Researcher: A tryptophan on one of the target's strands stands out at this site, with a lysine beside it and aliphatic side chains nearby. The target is a Paenibacillus transposase-like Mu C-terminal domain-containing protein, and the binder is a nanobody, numbered sequentially along its chain.

Target: MKYIELAKVTEKGILLKSNYYSCPEAISRKWFEIARKRGEWKIVTVYDPNDLTCIHIYDDQDWLICNMIYFNEISSVKLRRYFNSIQKLKEQRNVVRKLNEHA

Starting nanobody: QVQLVESGGGLVQTGDSLRLSCAASGRTSSIKLMGWFRQAPGKERELVAAILIGPGLIYYADFAKGRFTISRDNAKNMLYLRMSSLKPEDTAVYYCAASVRSGARVDPDDIDYWGQGTQVTVSS

Modeller: All structures and outcomes here are model predictions, not experimental measurements. Initially, the binder's CDR2 lies over target Ile4, Val44, Tyr58 and Trp63. Its CDR3 runs along target Trp41 to Val44, pairing backbone to backbone. The best design so far serves as the parent sequence.

Researcher: What do G56D and Y59N do in CDR2?

Modeller: Predicted affinity is much lower, and no reliable pose emerges. Binder Tyr59 rests against target Ile4, Glu5 and Leu6, a surface the smaller, polar asparagine probably covers poorly. Gly56 has no lasting contact, but its replacement could also contribute.

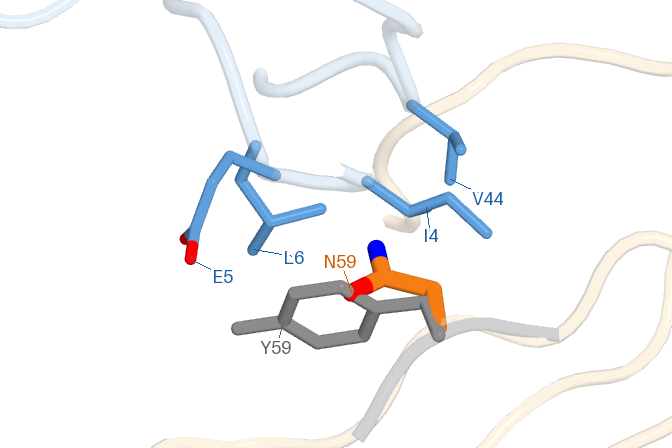
Y59N near target Ile4, Glu5 and Leu6, with the old side chain gray, the new one orange and target residues blue. Each close-up shows one of several predicted models, with close polar atoms joined by dashes; some don't hold up in repeat predictions, and the text doesn't count them.

Researcher: And P55L with L57Y, in the same loop?

Modeller: The pair is predicted to weaken binding sharply, leaving the placement uncertain. In the parent sequence, Pro55 sits against target Tyr58 and Trp63, and Leu57 against target Ile4 and Val46. Both replacements are larger and may crowd these hydrophobic contacts.

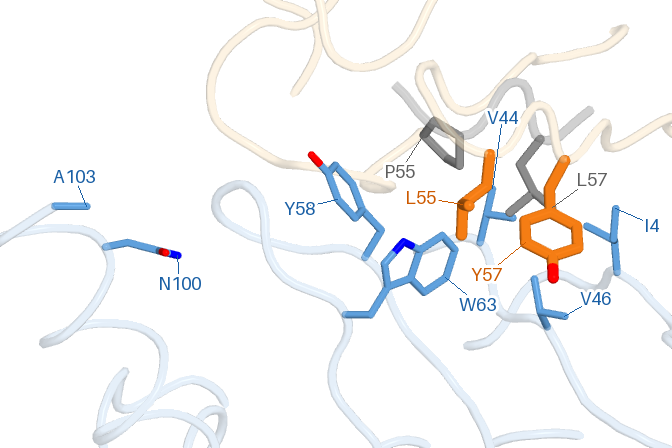
P55L and L57Y with target Ile4, Val46, Tyr58 and Trp63.

Researcher: How does P55A fare with G56D?

Modeller: Predicted binding is essentially unchanged. Ala55 keeps both of proline's aromatic partners, and Asp56 makes no persistent contact. Binder Lys32 gains a salt bridge to target Asp60, and Leu57 reaches target Trp63, without net benefit. Since G56D is tolerated here, Y59N looks the likelier cause of the earlier loss. The parent sequence stays.

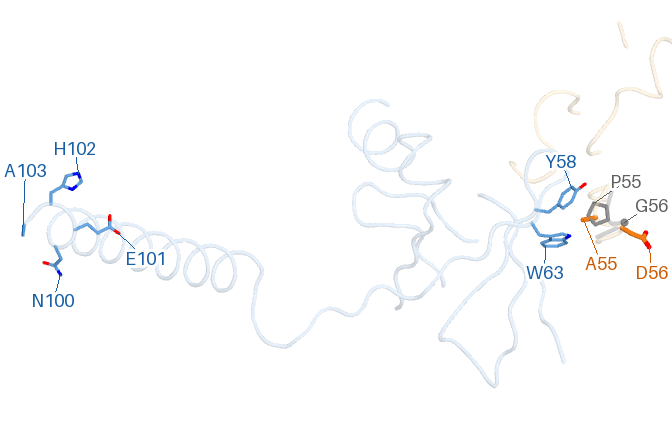
P55A and G56D with target Tyr58 and Trp63.

Researcher: What about I31L in CDR1 with L57I?

Modeller: This design performs about level with its parent in silico and is not kept. Neither side chain at position 31 engages the target steadily. Ile57 retains target Ile4 and Val46 and adds Trp63, so the patch seems to accept either aliphatic isomer.

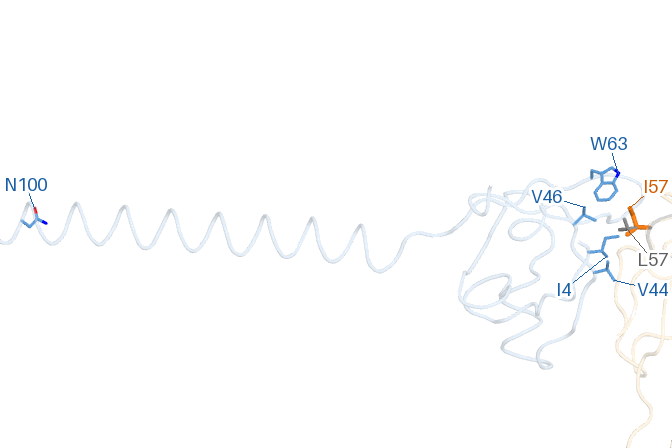
L57I with target Ile4, Val46 and Trp63.

Researcher: Suppose I53L in CDR2 is combined with R105Q in CDR3.

Modeller: That is expected to hurt. Position 53 has no stable contact before or after. Gln105 keeps arginine's contact with target Trp41 and adds Ile43, but binder Asp107 loses its salt bridge to target Lys42. That loss may matter, as may removing a cation from beside an aromatic ring.

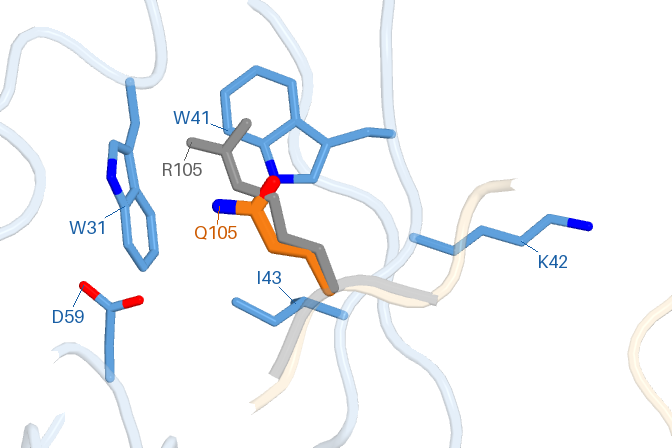
R105Q with target Trp41, Lys42 and Ile43.

Researcher: What happens with L57D and Y59H?

Modeller: Predicted binding is greatly reduced, with no dependable pose. Both original side chains cover target Ile4. Aspartate would put a charge on that hydrophobic surface, and histidine is smaller and more polar than tyrosine, so either could be responsible.

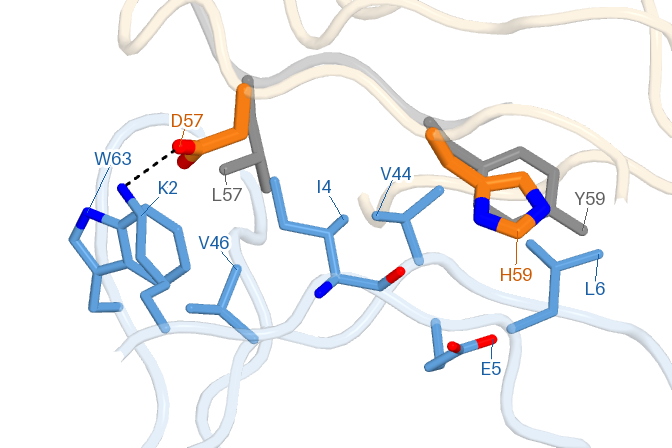
L57D and Y59H with target Ile4, Glu5, Leu6 and Val46.

Researcher: And P55Y together with S102R in CDR3?

Modeller: The design underperforms badly in silico and has no settled position. Tyrosine may be too big for proline's place against target Tyr58 and Trp63. Arginine replaces a serine that hydrogen bonds to target Asp59, and although its charge looks suitable, its length may not be.

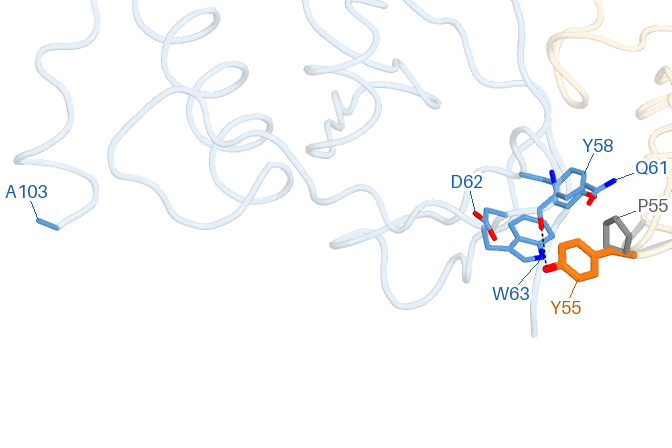
P55Y with target Tyr58, Gln61 and Trp63.

Researcher: What comes of M34L in CDR1 with L57I?

Modeller: Predicted affinity is higher, and this becomes the parent sequence. Ile57 touches target Ile4 and Trp63, giving up Val46. Position 34, which usually faces a nanobody's core, has no steady target contact either way. L57I made no difference alongside I31L, so M34L may help indirectly, but the contacts do not explain the gain.

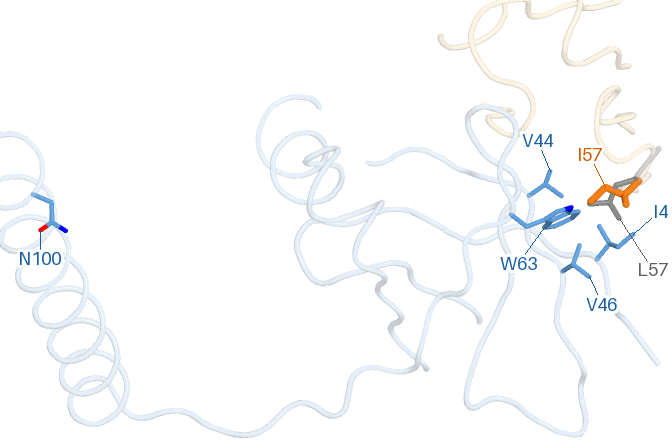
L57I with target Ile4, Val44, Val46 and Trp63.

Researcher: From that parent, what do G54H and Y59H do in CDR2?

Modeller: They are predicted to weaken binding greatly, and the pose becomes unreliable. Gly54 only grazes target Tyr58 and may have little room for a side chain. Tyr59 now spans target Ile4, Glu5, Leu6 and Val44, which histidine would probably cover less fully.

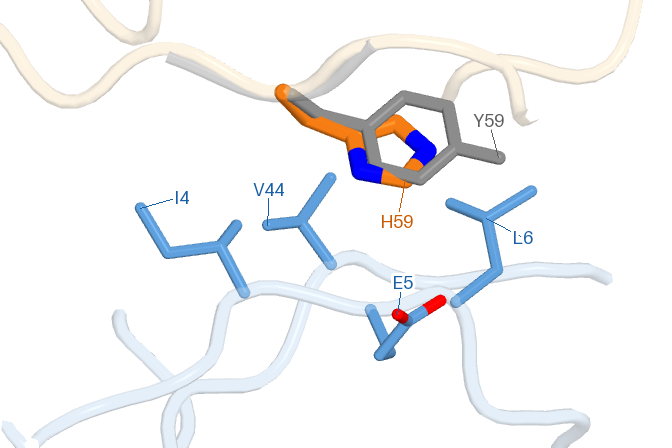
Y59H with target Ile4, Glu5, Leu6 and Val44.

Researcher: How about G54K with Y59F?

Modeller: Predicted affinity is far lower, without a credible pose. Phenylalanine preserves the ring that lies on the target's Ile4 to Leu6 stretch. Either the tyrosine hydroxyl matters or lysine cannot replace the glycine near target Tyr58, and this pair cannot tell us which.

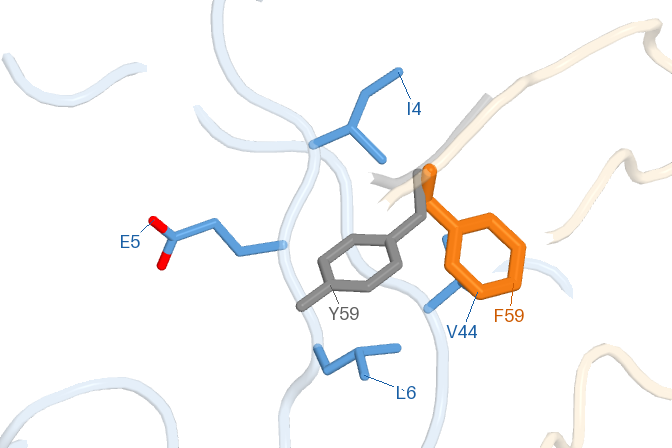
Y59F with target Ile4, Glu5, Leu6 and Val44.

Researcher: In CDR3, what do A104L and D107E give?

Modeller: A large drop in predicted affinity, and no convincing complex. Binder Ala104 touches target Ile43 and pairs its backbone with Val44. Asp107 lies against target Trp41 and Lys42, hydrogen bonding to the latter's backbone. Longer side chains could disturb this close pairing at either end.

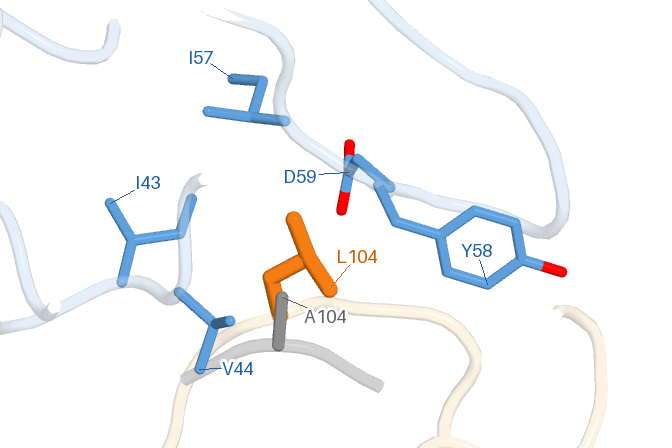
A104L with target Ile43, Val44 and Tyr58.

Researcher: And V106L with D110E, also in CDR3?

Modeller: These are expected to hurt considerably, and the binder cannot be placed with confidence. Val106 contacts target Leu6 and Lys42 and pairs with the Lys42 backbone. Valine favors strand geometry more than leucine does, which may matter here. Asp110 just brushes target Trp41, though its mutation cannot be excluded.

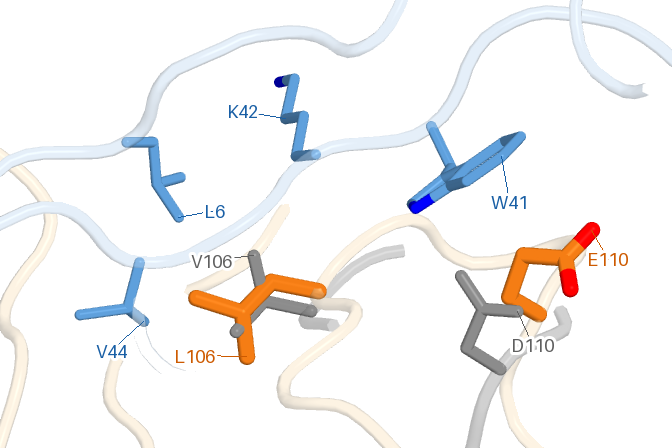
V106L and D110E with target Leu6, Trp41 and Lys42.

Researcher: What about the neighboring mutations A104H and R105L?

Modeller: Predicted binding is strongly reduced, with the pose unresolved. Histidine may fit awkwardly where alanine meets target Ile43 and Val44. Leucine lacks the reach and charge of the arginine lying against target Trp41.

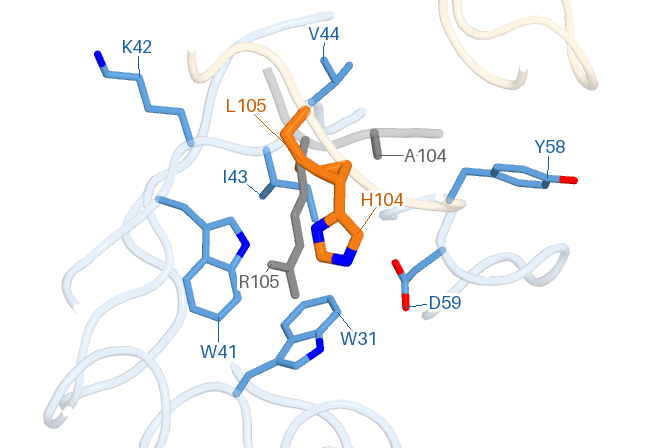
A104H and R105L with target Trp41, Ile43 and Val44.

Researcher: How does L52Y in CDR2 combine with D107E?

Modeller: The design falls far below its parent in silico and yields no trustworthy pose. Tyrosine adds bulk and a hydroxyl where Leu52 meets target Val44. Glutamate keeps aspartate's charge, but its extra carbon may misplace the hydrogen bond to the target's Lys42 backbone.

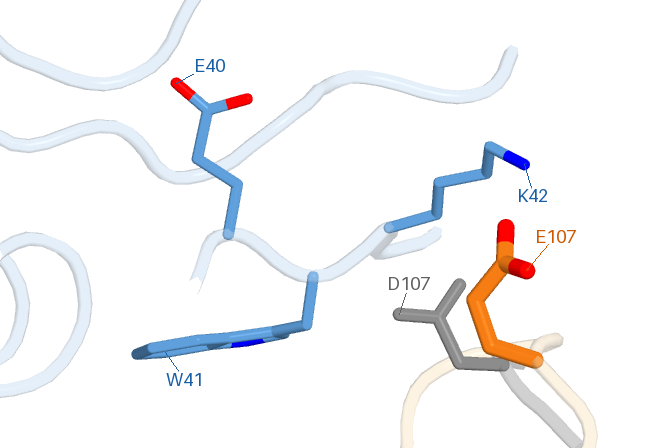
D107E with target Glu40, Trp41 and Lys42.

Researcher: And V106Q with D107E?

Modeller: Predicted affinity is much lower, with no well-defined pose. Both binder positions hydrogen bond to the target's Lys42 backbone, and glutamine also puts a polar group by target Leu6. D107E recurs in these losses, which makes it suspect, although it always has a partner.

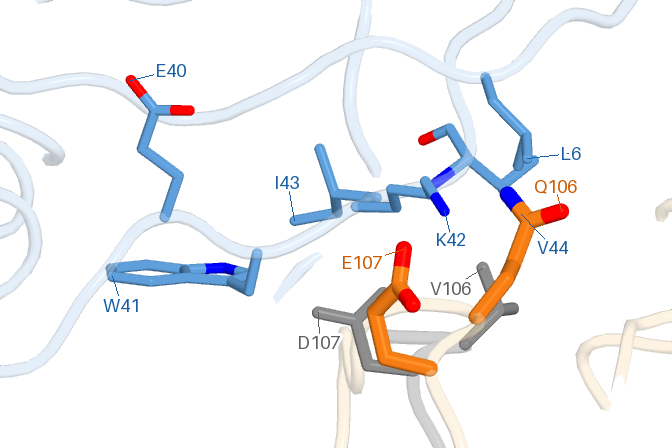
V106Q and D107E with target Leu6, Trp41 and Lys42.

Researcher: What do S102N and A104E do?

Modeller: They are predicted to weaken binding, though the pose holds. Asn102 loses what is by now only a faint serine contact with target Asp59. Glu104 keeps the contact with target Ile43 and the backbone bond to Val44, so a longer side chain can fit. Its charge sits near target Asp59, however, and repulsion may contribute.

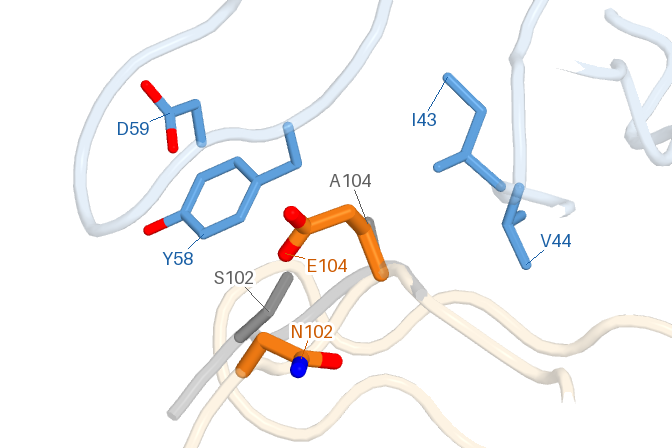
S102N and A104E with target Ile43, Val44 and Asp59.

Researcher: What of R105V with D107W?

Modeller: The pair underperforms by a wide margin in silico, and its placement is doubtful. Both original residues flank target Trp41. Valine may be too short to reach that ring, while tryptophan replaces the compact carboxylate beside target Lys42 with considerable bulk.

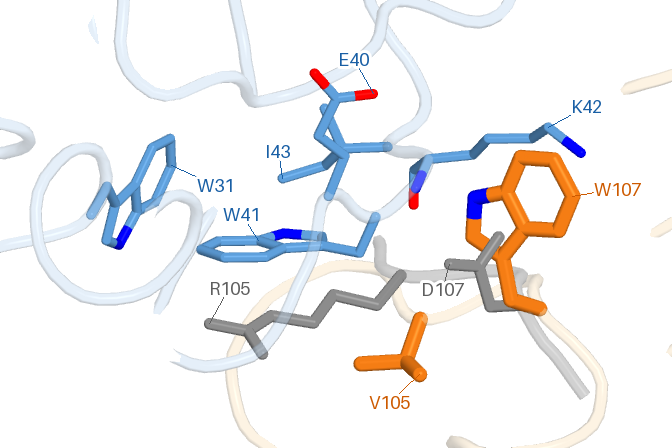
R105V and D107W with target Trp41 and Lys42.

Researcher: How do S102D and G103T fare in CDR3?

Modeller: Predicted binding is improved, and both mutations enter the parent sequence. Where serine only skimmed target Asp59, Asp102 lies against target Tyr58, hydrogen bonds to it and pairs its backbone with Asp60. Thr103 lightly touches target Tyr58 to Asp60, whereas glycine had no steady contact. Binder Ala104 gains a backbone bond to target Tyr58, and both it and Val106 now lean on Val44, with Val106 leaving Leu6. Pairing with a second target segment plausibly outweighs the like charges of binder Asp102 and target Asp60, but neither mutation can take sole credit.

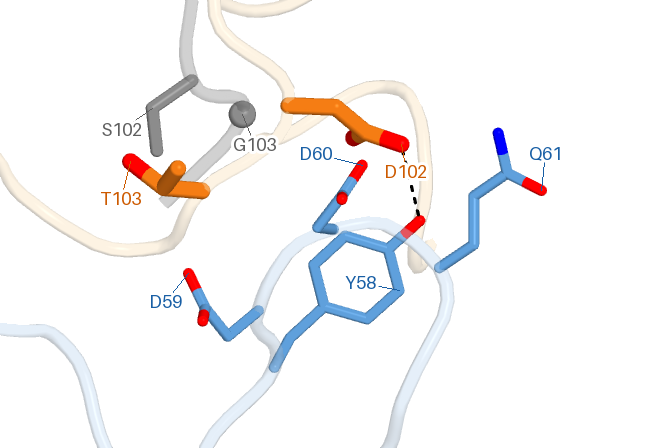
S102D and G103T with target Tyr58, Asp59 and Asp60.

Researcher: And L52F with A104S?

Modeller: Predicted affinity is about the same, so the parent sequence stays. Phe52 covers target Val44 as leucine does. Ser104 keeps both backbone bonds and adds hydrogen bonds to the backbones of target Val44 and Tyr58, but loses Ile43. Binder Asp102 also no longer sits close to the charge of target Asp60. The gains and losses may cancel.

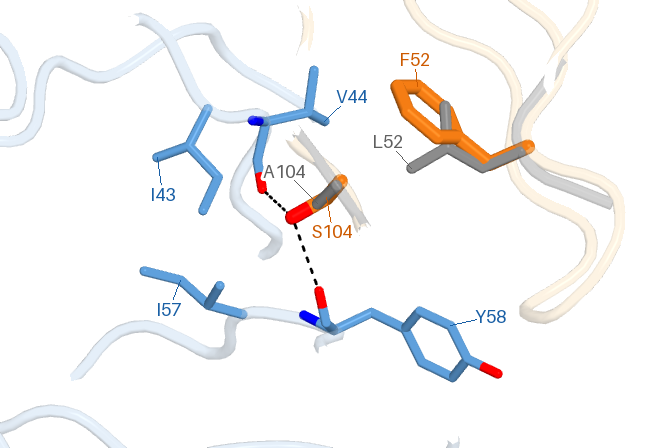
L52F and A104S with target Ile43, Val44 and Tyr58.

Researcher: Which design is best overall?

Modeller: The one carrying M34L, L57I, S102D and G103T. It far outperforms the start in silico, with a confidently modelled interface.

Its sequence is: QVQLVESGGGLVQTGDSLRLSCAASGRTSSIKLLGWFRQAPGKERELVAAILIGPGIIYYADFAKGRFTISRDNAKNMLYLRMSSLKPEDTAVYYCAASVRDTARVDPDDIDYWGQGTQVTVSS

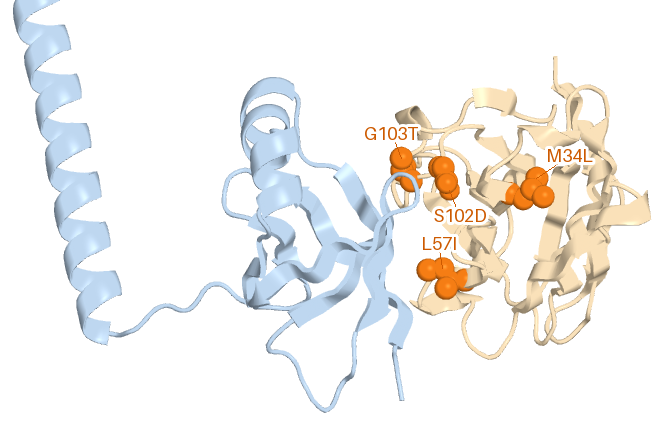
The whole final complex, with the target pale blue, the binder pale orange and side chains that differ from the start as orange spheres.

Researcher: So what does this target want from a binder?

Modeller: The predictions favor a CDR3 that pairs backbone to backbone with target Lys42, Val44, Tyr58 and Asp60. That loop does best with Asp102 and Thr103 together, a small alanine or serine at 104, Val106, and Arg105 and Asp107 against target Trp41.

In CDR2, they favor leucine or phenylalanine at 52 over target Val44, and proline or alanine at 55 against target Tyr58 and Trp63. Isoleucine or leucine at 57 and Tyr59 cover the patch around target Ile4. Framework Lys65 adds a salt bridge to target Glu5.

Because mutations come in pairs, the cautions are inferences. The predictions argue against bulk at binder positions 54 and 55, aspartate or tyrosine at 57, large or acidic residues at 104, and replacing Tyr59, Arg105, Val106 or Asp107, even with close relatives.